The starting design is an 89-residue helical minibinder, modelled against PurS, a subunit of phosphoribosylformylglycinamidine synthase from Desulfurellales. All structures and binding outcomes here are computed predictions, and none comes from an assay.

Target: MKYIVIVKPKKAILDPQGKAIKKVAENYLQSEIKDIRVGKYFEIEIEKEDDGLINKLAKNILSNDVIEDYEVRKA

Starting design: SKKKEFESEEDYAIAIIAAYSEASDLFRIALKRIRDKEKQREIYEELNRVVEEADDSLEEMIEAMIEVFKKYGMEEVVEAFESVLEIVR

Predicted starting complex, target first:
């Protein structure tokens, strides 16, 4: 069973890494960029379907629930 | 700035982004290891405030961030962001 976990900064929270990349990118492109936000993408394969296992991994290890949100998808 | 030491503007931009990404990962790890979640929130809120106040300069933004990391004793994160700053300068 294949799962996809996407981790992103919470929408209400500024993403300093995204802001840094935006500044670098705008300077290189000589053009304005409205926003850049940086996330992490995980592909996880386990033998049997187990949504609880994947959610536990995403919540407790792959993300920081103070500053990030995560989404779980079945591939 | 160390921009002239790179073969191209692309290489310079890539170097900054790569170094910043590594430093950000170290910050995420350091922050997560702080057991007190209210303390994590306090650190991150202060970080966001100084980043927002440093509107126009990547150098000033990183300098301000480093002062926050020093305040909270995050020495490995300080060293990582100082390495980013050296590329930017």
């Amino acid at each position: 069973m294949k799962y996809i976990v996407i981790v992103k900064p919470k929408k209400a929270i500024l993403d300093p890494q995204g802001k840094a990349i935006k500044k670098v990118a705008e300077n290189y492109l000589q053009s304005e960029i409205k926003d850049i936000r940086v996330g992490k993408y995980f592909e996880i394969e386990i033998e049997k379907e187990d949504d609880g296992l994947i959610n536990k991994l995403a919540k407790n290890i792959l993300s920081n629930d103070v500053i990030e949100d995560y989404e779980v998808r079945k591939a | 700035s160390k921009k002239k030491e790179f073969e191209s503007e692309e290489d310079y931009a890539i170097a900054i982004i790569a170094a910043y990404s590594e430093a950000s990962d170290l910050f995420r790890i350091a922050l997560k290891r702080i057991r007190d979640k209210e303390k994590q929130r306090e650190i991150y809120e202060e970080l966001n405030r100084v980043v927002e106040e440093a509107d126009d300069s990547l150098e000033e933004m990183i300098e301000a961030m480093i002062e926050v990391f020093k305040k909270y004793g995050m020495e490995e994160v300080v060293e990582a962001f100082e390495s980013v700053l050296e590329i930017v300068r």

The binder's first and third helices lie against a target helix running from Pro16 to Tyr28. Its second helix reaches two target loops, one carrying Ile13 and Leu14, the other Asn64 through Ile67. Each mutant is made from the template, meaning the best design so far, and compared with it.

## Mutant 1: Positions 28, 31, 52 and 55

Against the target, the variant with R28Y, L31E, E52D and D55E is predicted to perform far worse than the template. In the template, Arg28 forms a salt bridge with the target's Glu68, and Leu31 rests on its Ile67. Removing a positive charge and adding a negative one near Glu68 could be costly, but the mutant has no reliable pose to inspect.

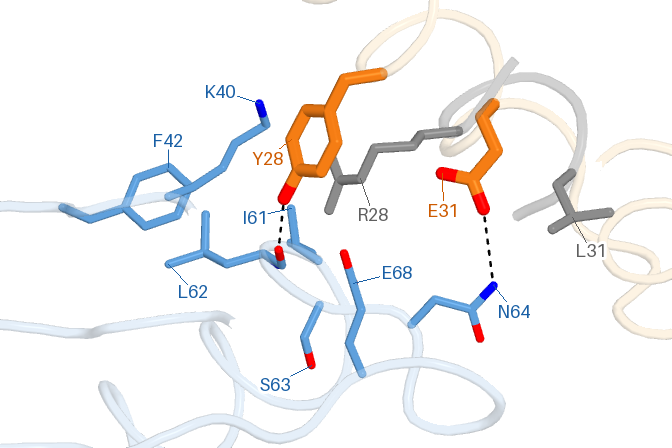
R28Y and L31E near the target's Lys40, Asn64 and Glu68, with old side chains gray, new ones orange and target residues blue. In every panel, a dashed line is a polar contact in that particular model; the text goes by what most predictions agree on, which may be fewer bonds.

## Mutant 2: Position 44

If I had to sum up the prediction for Y44L, it'd be "much worse". The binder's Tyr44 packs against the target's Ile13, Pro16 and Ile67 and hydrogen-bonds to the backbone of Leu14. Leucine keeps only Ile67. The site seems to need a side chain long enough to bridge both loops, perhaps helped by a polar tip.

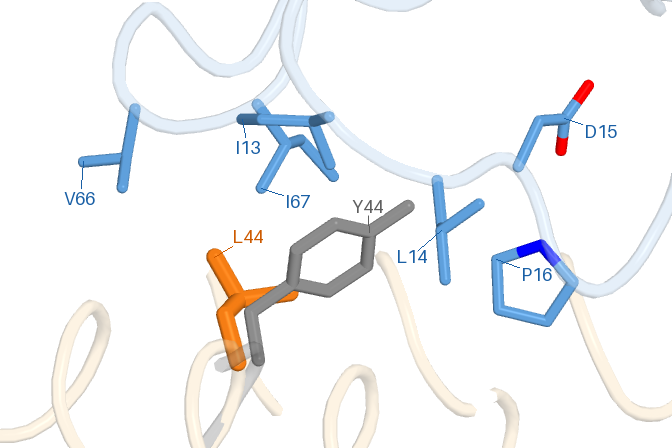
Y44L beside the target's Ile13, Leu14, Pro16 and Ile67.

## Mutant 3: Positions 48, 52, 54 and 61

The binder is altered by N48Y, E52I, A54S and M61F, and its predicted grip loosens. Tyr48 extends asparagine's reach from the target's Leu14 to Ile13, Ser54 gains a backbone hydrogen bond to its Lys19, and Phe61 keeps methionine's partners. Losses elsewhere, including binder Leu31 against target Ile67, may outweigh these gains.

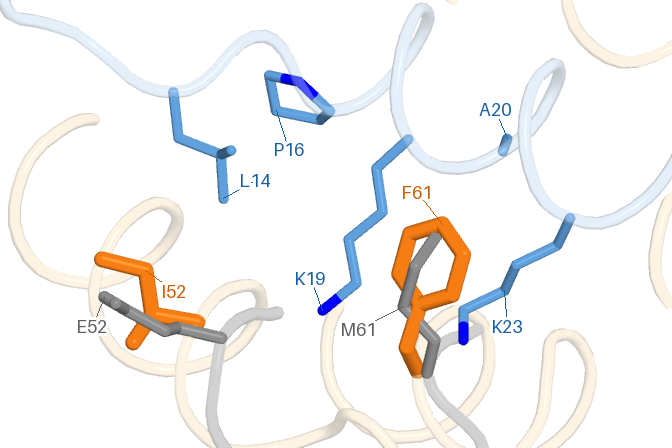
M61F and E52I with the target's Leu14, Lys19, Ala20 and Lys23.

## Mutant 4: Position 58

The L58V variant is expected to perform worse than the template. The binder's Leu58 sits on the target's Ala20 and Lys23, whereas valine meets Lys23 and Val24. Alanine's small side chain leaves room for a partner to reach in, and valine is probably too short to fill it.

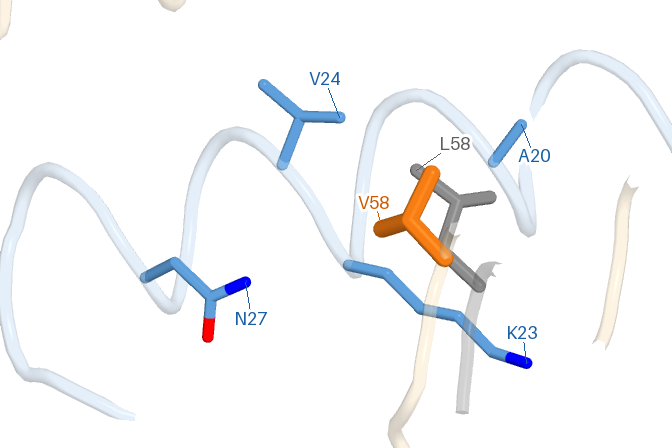
L58V against the target's Ala20, Lys23 and Val24.

## Mutant 5: Positions 21, 41, 44 and 48

For S21H, R41V, Y44Q and N48S together, the prediction in a word is "worse". His21 gains a hydrogen bond to the target's Gln17, but Ser48 only grazes its Leu14. Gln44, like leucine before it, holds only the target's Ile67, making the missing tyrosine a likely culprit.

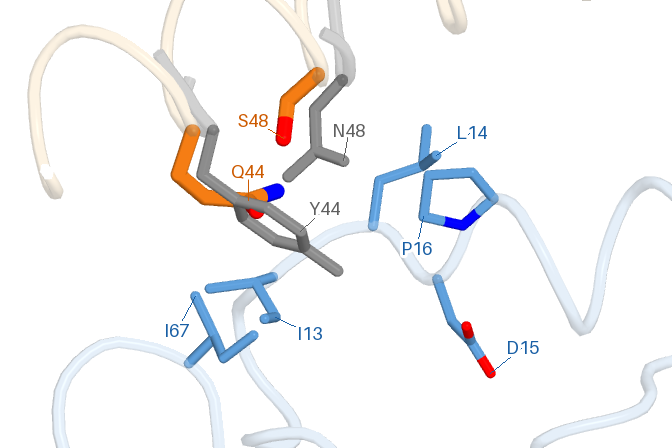
Y44Q and N48S near the target's Ile13, Leu14, Pro16 and Ile67.

## Mutant 6: Positions 9 and 57

With E9D and S57I, the binder's modelled hold weakens. Asp9 settles against the target's Tyr28, which glutamate only brushed, and position 57 still skims its Lys23. The binder's Tyr20 loses the target's Pro16, while its Asp56 gains a salt bridge to Lys23. These mixed shifts offer no clear explanation.

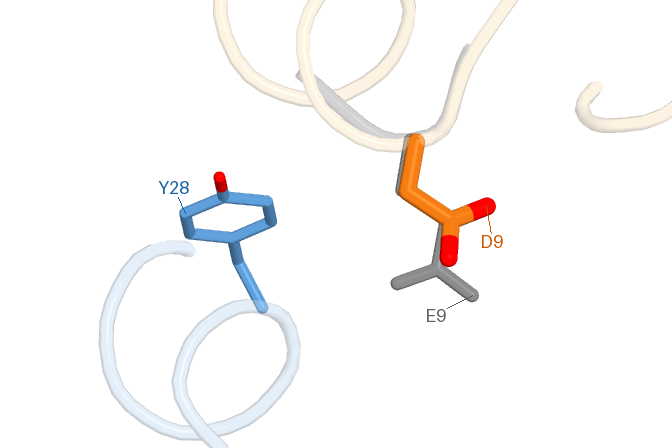
E9D next to the target's Tyr28.

## Mutant 7: Positions 17, 32, 57 and 65

The variant carrying I17L, K32T, S57P and M65I is predicted to fall far below the template. The binder's long Lys32 hydrogen-bonds to the backbone of the target's Asn60 and Ser63, while threonine bonds to Asn64 instead. Leu17 keeps isoleucine's partners, and Pro57 and Ile65 have no lasting contact. Lysine's lost reach may matter, as may proline's stiffening of a binder loop.

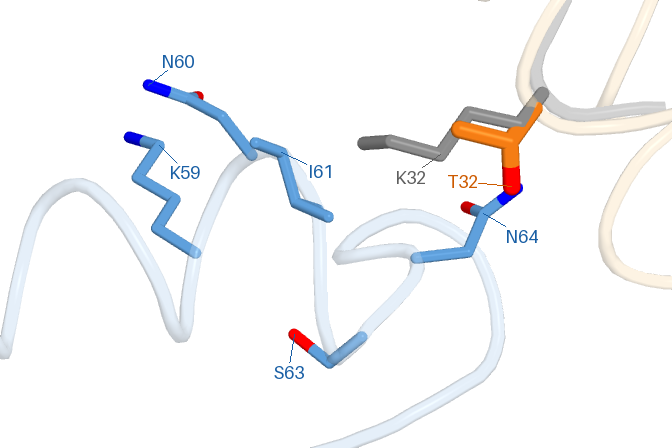
K32T beside the target's Asn60, Ser63 and Asn64.

## Mutant 8: Position 24

My one-word summary of the prediction for S24D is "better". Aspartate lies against the target's Gln17 just as serine did, but its neighbours shift. The binder's Arg28 leaves the like-charged target Lys40, and its Asp25 gives up a salt bridge to that lysine. The new acid, a helical turn from Arg28, may draw it away from an unfavorable pairing. S24D joins the template.

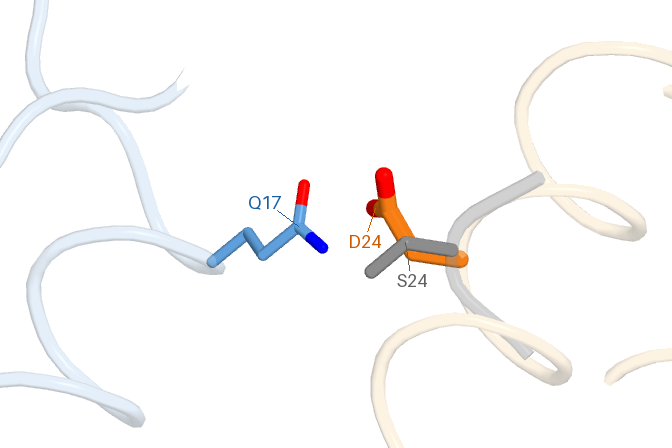
S24D beside the target's Gln17.

## Mutant 9: Positions 37, 44, 47 and 48

The edits K37E, Y44N, L47M and N48V loosen the predicted grip. The binder's Lys37 formed a salt bridge with the target's Asp65, so glutamate now sets acid against acid. Asn44 loses the target's Ile13 and the bond to Leu14. Met47 gains packing on the target's Pro16 and Val48 stays on Leu14, apparently too little to compensate.

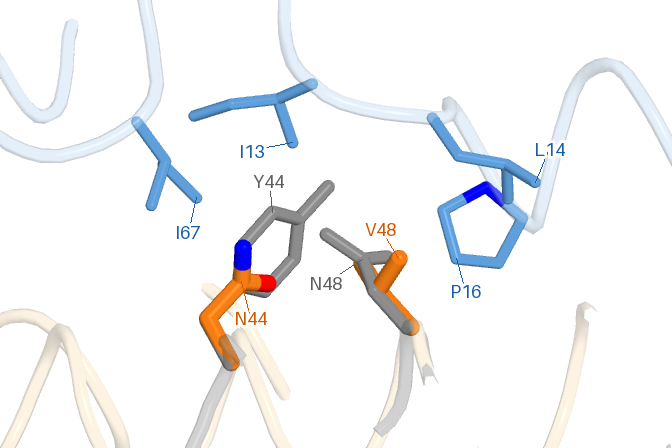
Y44N and N48V with the target's Ile13, Leu14, Pro16 and Ile67.

## Mutant 10: Positions 24 and 61

With D24Q and M61A, the variant is computed to perform worse than the template. Ala61 cannot reach the target's Lys19 and Ala20 as methionine did. Gln24 still meets the target's Gln17, but with the acid gone, binder Arg28 returns to target Lys40. Either change could be responsible.

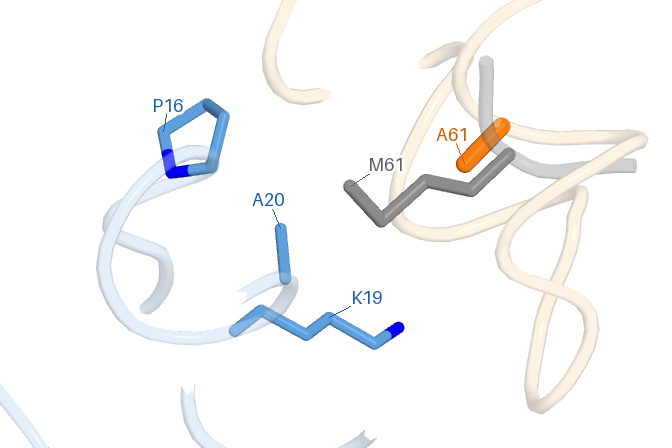
M61A facing the target's Pro16, Lys19 and Ala20.

## Mutant 11: Positions 10, 40, 52 and 56

Taken together, E10R, Q40T, E52P and D56V earn a predicted "much worse". Arg10 lacks glutamate's hydrogen bond to the target's Tyr28, Thr40 lacks glutamine's to its Asn64, and Val56 cannot keep aspartate's salt bridge to its Lys23. Pro52 may also distort the binder's second helix, which would fit the lost packing at nearby Asn48 and Val51.

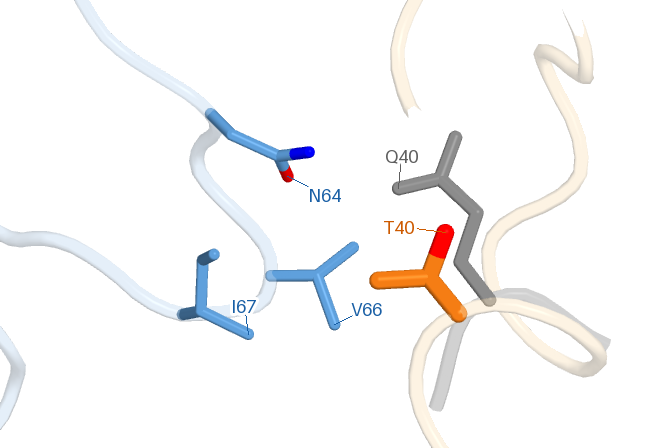
Q40T near the target's Asn64, Val66 and Ile67.

## Mutant 12: Positions 41, 48, 55 and 89

The binder takes on R41L, N48S, D55G and R89Q, and its predicted grip tightens. Leu41 and Ser48 keep the existing contacts with the target's Val66 and Leu14, and Gln89 stays clear of the interface. Gly55 makes a backbone hydrogen bond to the target's Lys23, though the binder's Asp56 loses one. Leucine may suit the greasy valine, and glycine may ease the turn, but no edit can be credited alone. All four enter the template.

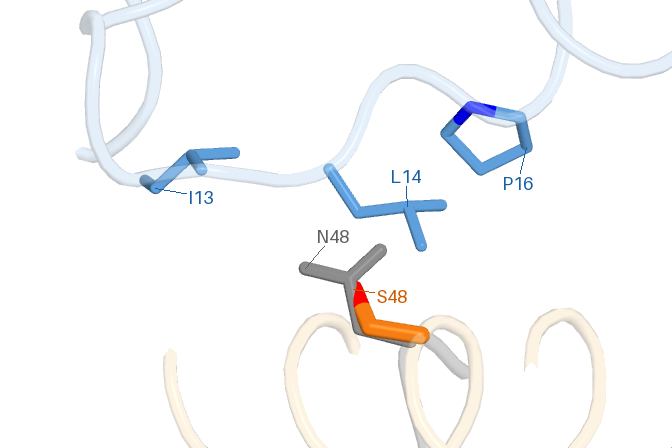
N48S beside the target's Ile13, Leu14 and Pro16.

## Mutant 13: Positions 31, 37, 44 and 55

The L31Q, K37E, Y44F and G55L variant is expected to perform far worse than the template. Phe44 packs against the target's Ile13, Pro16 and Ile67 but lacks tyrosine's hydroxyl and its bond to Leu14. Glu37 again faces the target's acidic Asp65. Both are plausible costs, while Gln31 remains peripheral and Leu55 keeps the backbone bond to the target's Lys23.

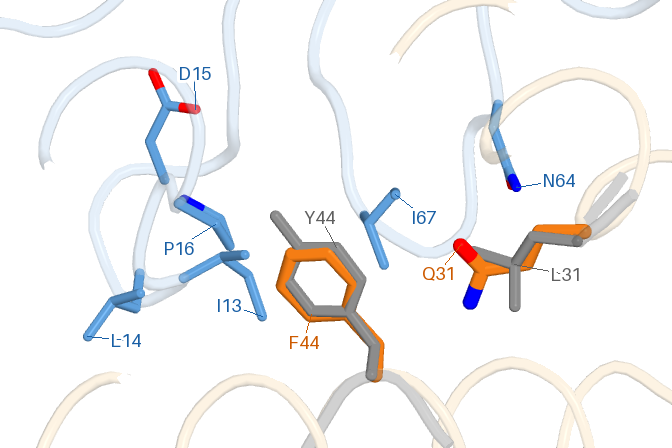
Y44F and L31Q with the target's Ile13, Leu14, Pro16, Asn64 and Ile67.

## Mutant 14: Positions 13, 37, 47 and 58

I'd sum up the prediction for A13E, K37Y, L47I and L58M as "much worse". Ile47 and Met58 keep their predecessors' partners, and Glu13 adds packing on the target's Val24 and a hydrogen bond to its Asn27. However, Tyr37 forfeits the salt bridge to the target's Asp65, and binder Ile16 slips off Val24, perhaps crowded by the new glutamate.

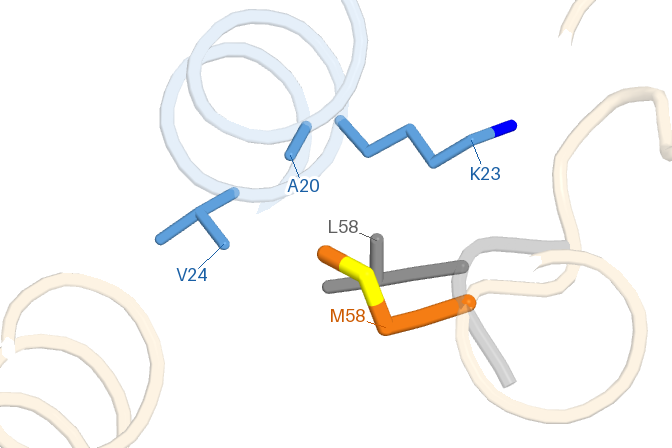
L58M against the target's Ala20, Lys23 and Val24.

## Mutant 15: Positions 20, 24, 37 and 56

After Y20N, D24S, K37Y and D56E, the modelled hold is far weaker. The binder's Tyr20 covered the target's Pro16, Gln17 and Ala20, while asparagine hardly reaches that helix. The salt bridge to the target's Asp65 goes, Glu56 approaches its like-charged Glu26, and binder Arg28 is back near target Lys40. The damage may well be shared.

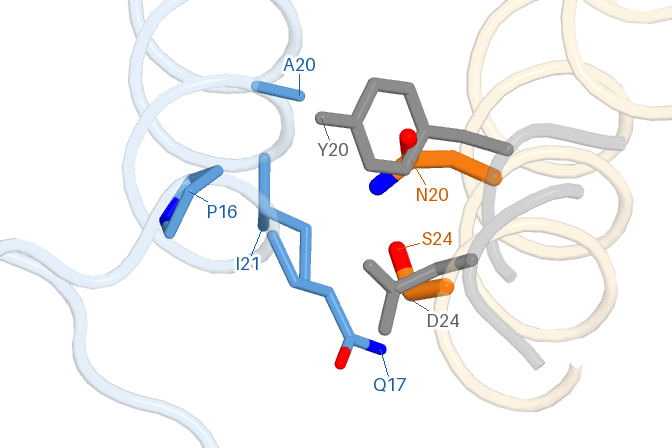
Y20N and D24S along the target's Pro16, Gln17, Ala20 and Ile21.

## Mutant 16: Positions 61 and 65

The variant with M61Q and M65E is predicted to outperform the template. Met61 lay on the target's Lys19, Ala20 and Lys23. Glutamine keeps Ala20 and hydrogen-bonds to Lys23 and the backbone of Pro16, suggesting that a similarly long but polar side chain suits this spot. Glu65, like methionine, only brushes Pro16, though its contribution cannot be separated. Both edits carry forward.

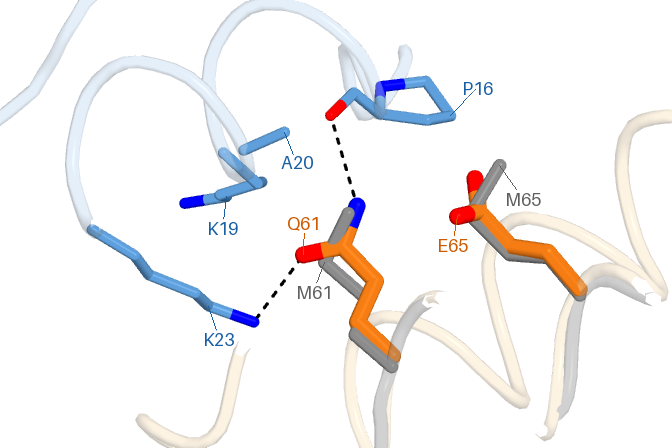
M61Q and M65E near the target's Pro16, Lys19, Ala20 and Lys23.

## Mutant 17: Position 64

In a word, A64S is predicted to be "worse". Neither residue makes a lasting contact with the target, so the interface gives no explanation. Serine favors helices less than alanine does and may unsettle the binder's third helix.

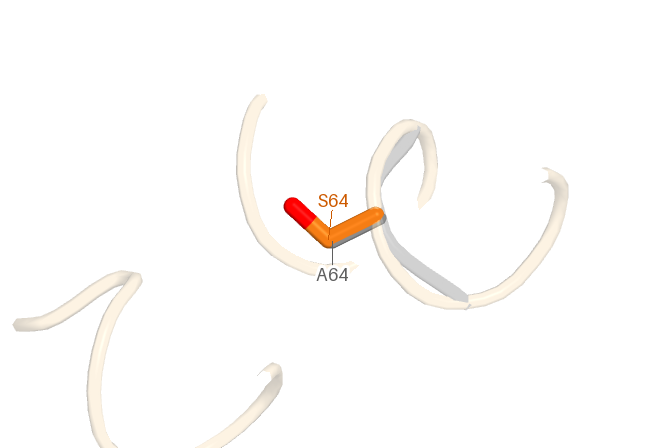
A64S, with no target residue close enough to be drawn.

## Mutant 18: Positions 37 and 61

The edits K37L and Q61E sharply loosen the predicted grip, and no dependable pose emerges. Leucine cannot form Lys37's salt bridge with the target's Asp65. Charged glutamate cannot donate a hydrogen bond to the backbone of the target's Pro16 as Gln61 can. Either loss might matter.

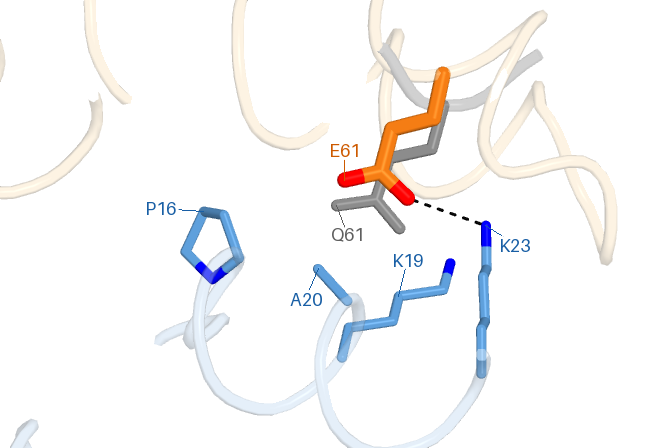
Q61E with the target's Pro16, Lys19, Ala20 and Lys23.

## Mutant 19: Positions 53 and 84

The E53A and V84A variant is predicted to perform on par with the template. Neither position holds the target before or after, which fits the lack of effect. The template stays unchanged.

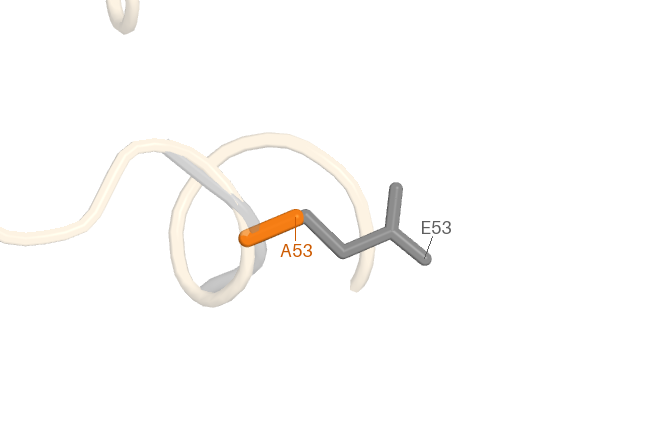
E53A, with no target residue near enough to be shown.

## The resulting design

The best design overall is mutant 16, carrying S24D, R41L, N48S, D55G, M61Q, M65E and R89Q. It is predicted to bind far better than the start, with a confidently modelled interface.

Final design: SKKKEFESEEDYAIAIIAAYSEADDLFRIALKRIRDKEKQLEIYEELSRVVEEAGDSLEEQIEAEIEVFKKYGMEEVVEAFESVLEIVQ

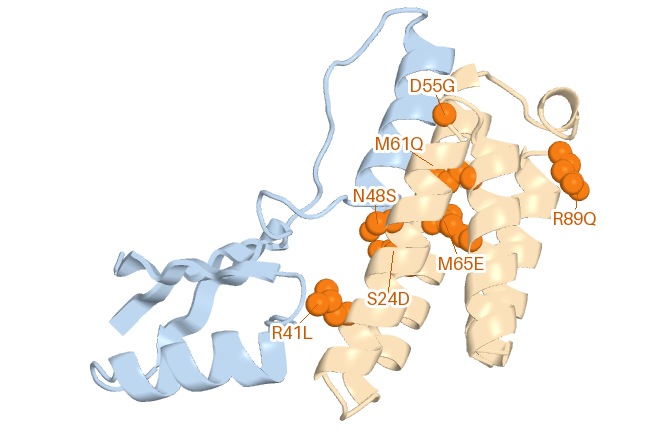
The final complex, with the target pale blue, the binder pale orange and side chains that differ from the start as orange spheres.

## What this target wants

Along the target's helix, the predictions favor substantial side chains, with binder Ile16 and Ile17 on Val24, Tyr20 over Pro16 to Ala20, and Leu58 against Ala20 and Lys23. Across the target's loops, they favor Tyr44, which combines broad packing with a backbone hydrogen bond. Single edits directly support Tyr44 and Leu58.

Around that core, they favor well-matched polar groups. An acid at binder position 24 helps on its own, and Arg28 ends up paired with the target's Asp15 and Glu68. Evidence from combined edits points to Lys37 opposite the target's Asp65, Gln61 between its Pro16 and Lys23, Lys32 reaching its backbone, and Glu10 and Gln40 bonding to its Tyr28 and Asn64.

The predictions argue against shortening binder positions 44 and 58, and less directly against shrinking Tyr20, removing the positive charge at 37 or putting proline in the second helix. They also favor keeping Ala64, even though it has no steady contact with the target.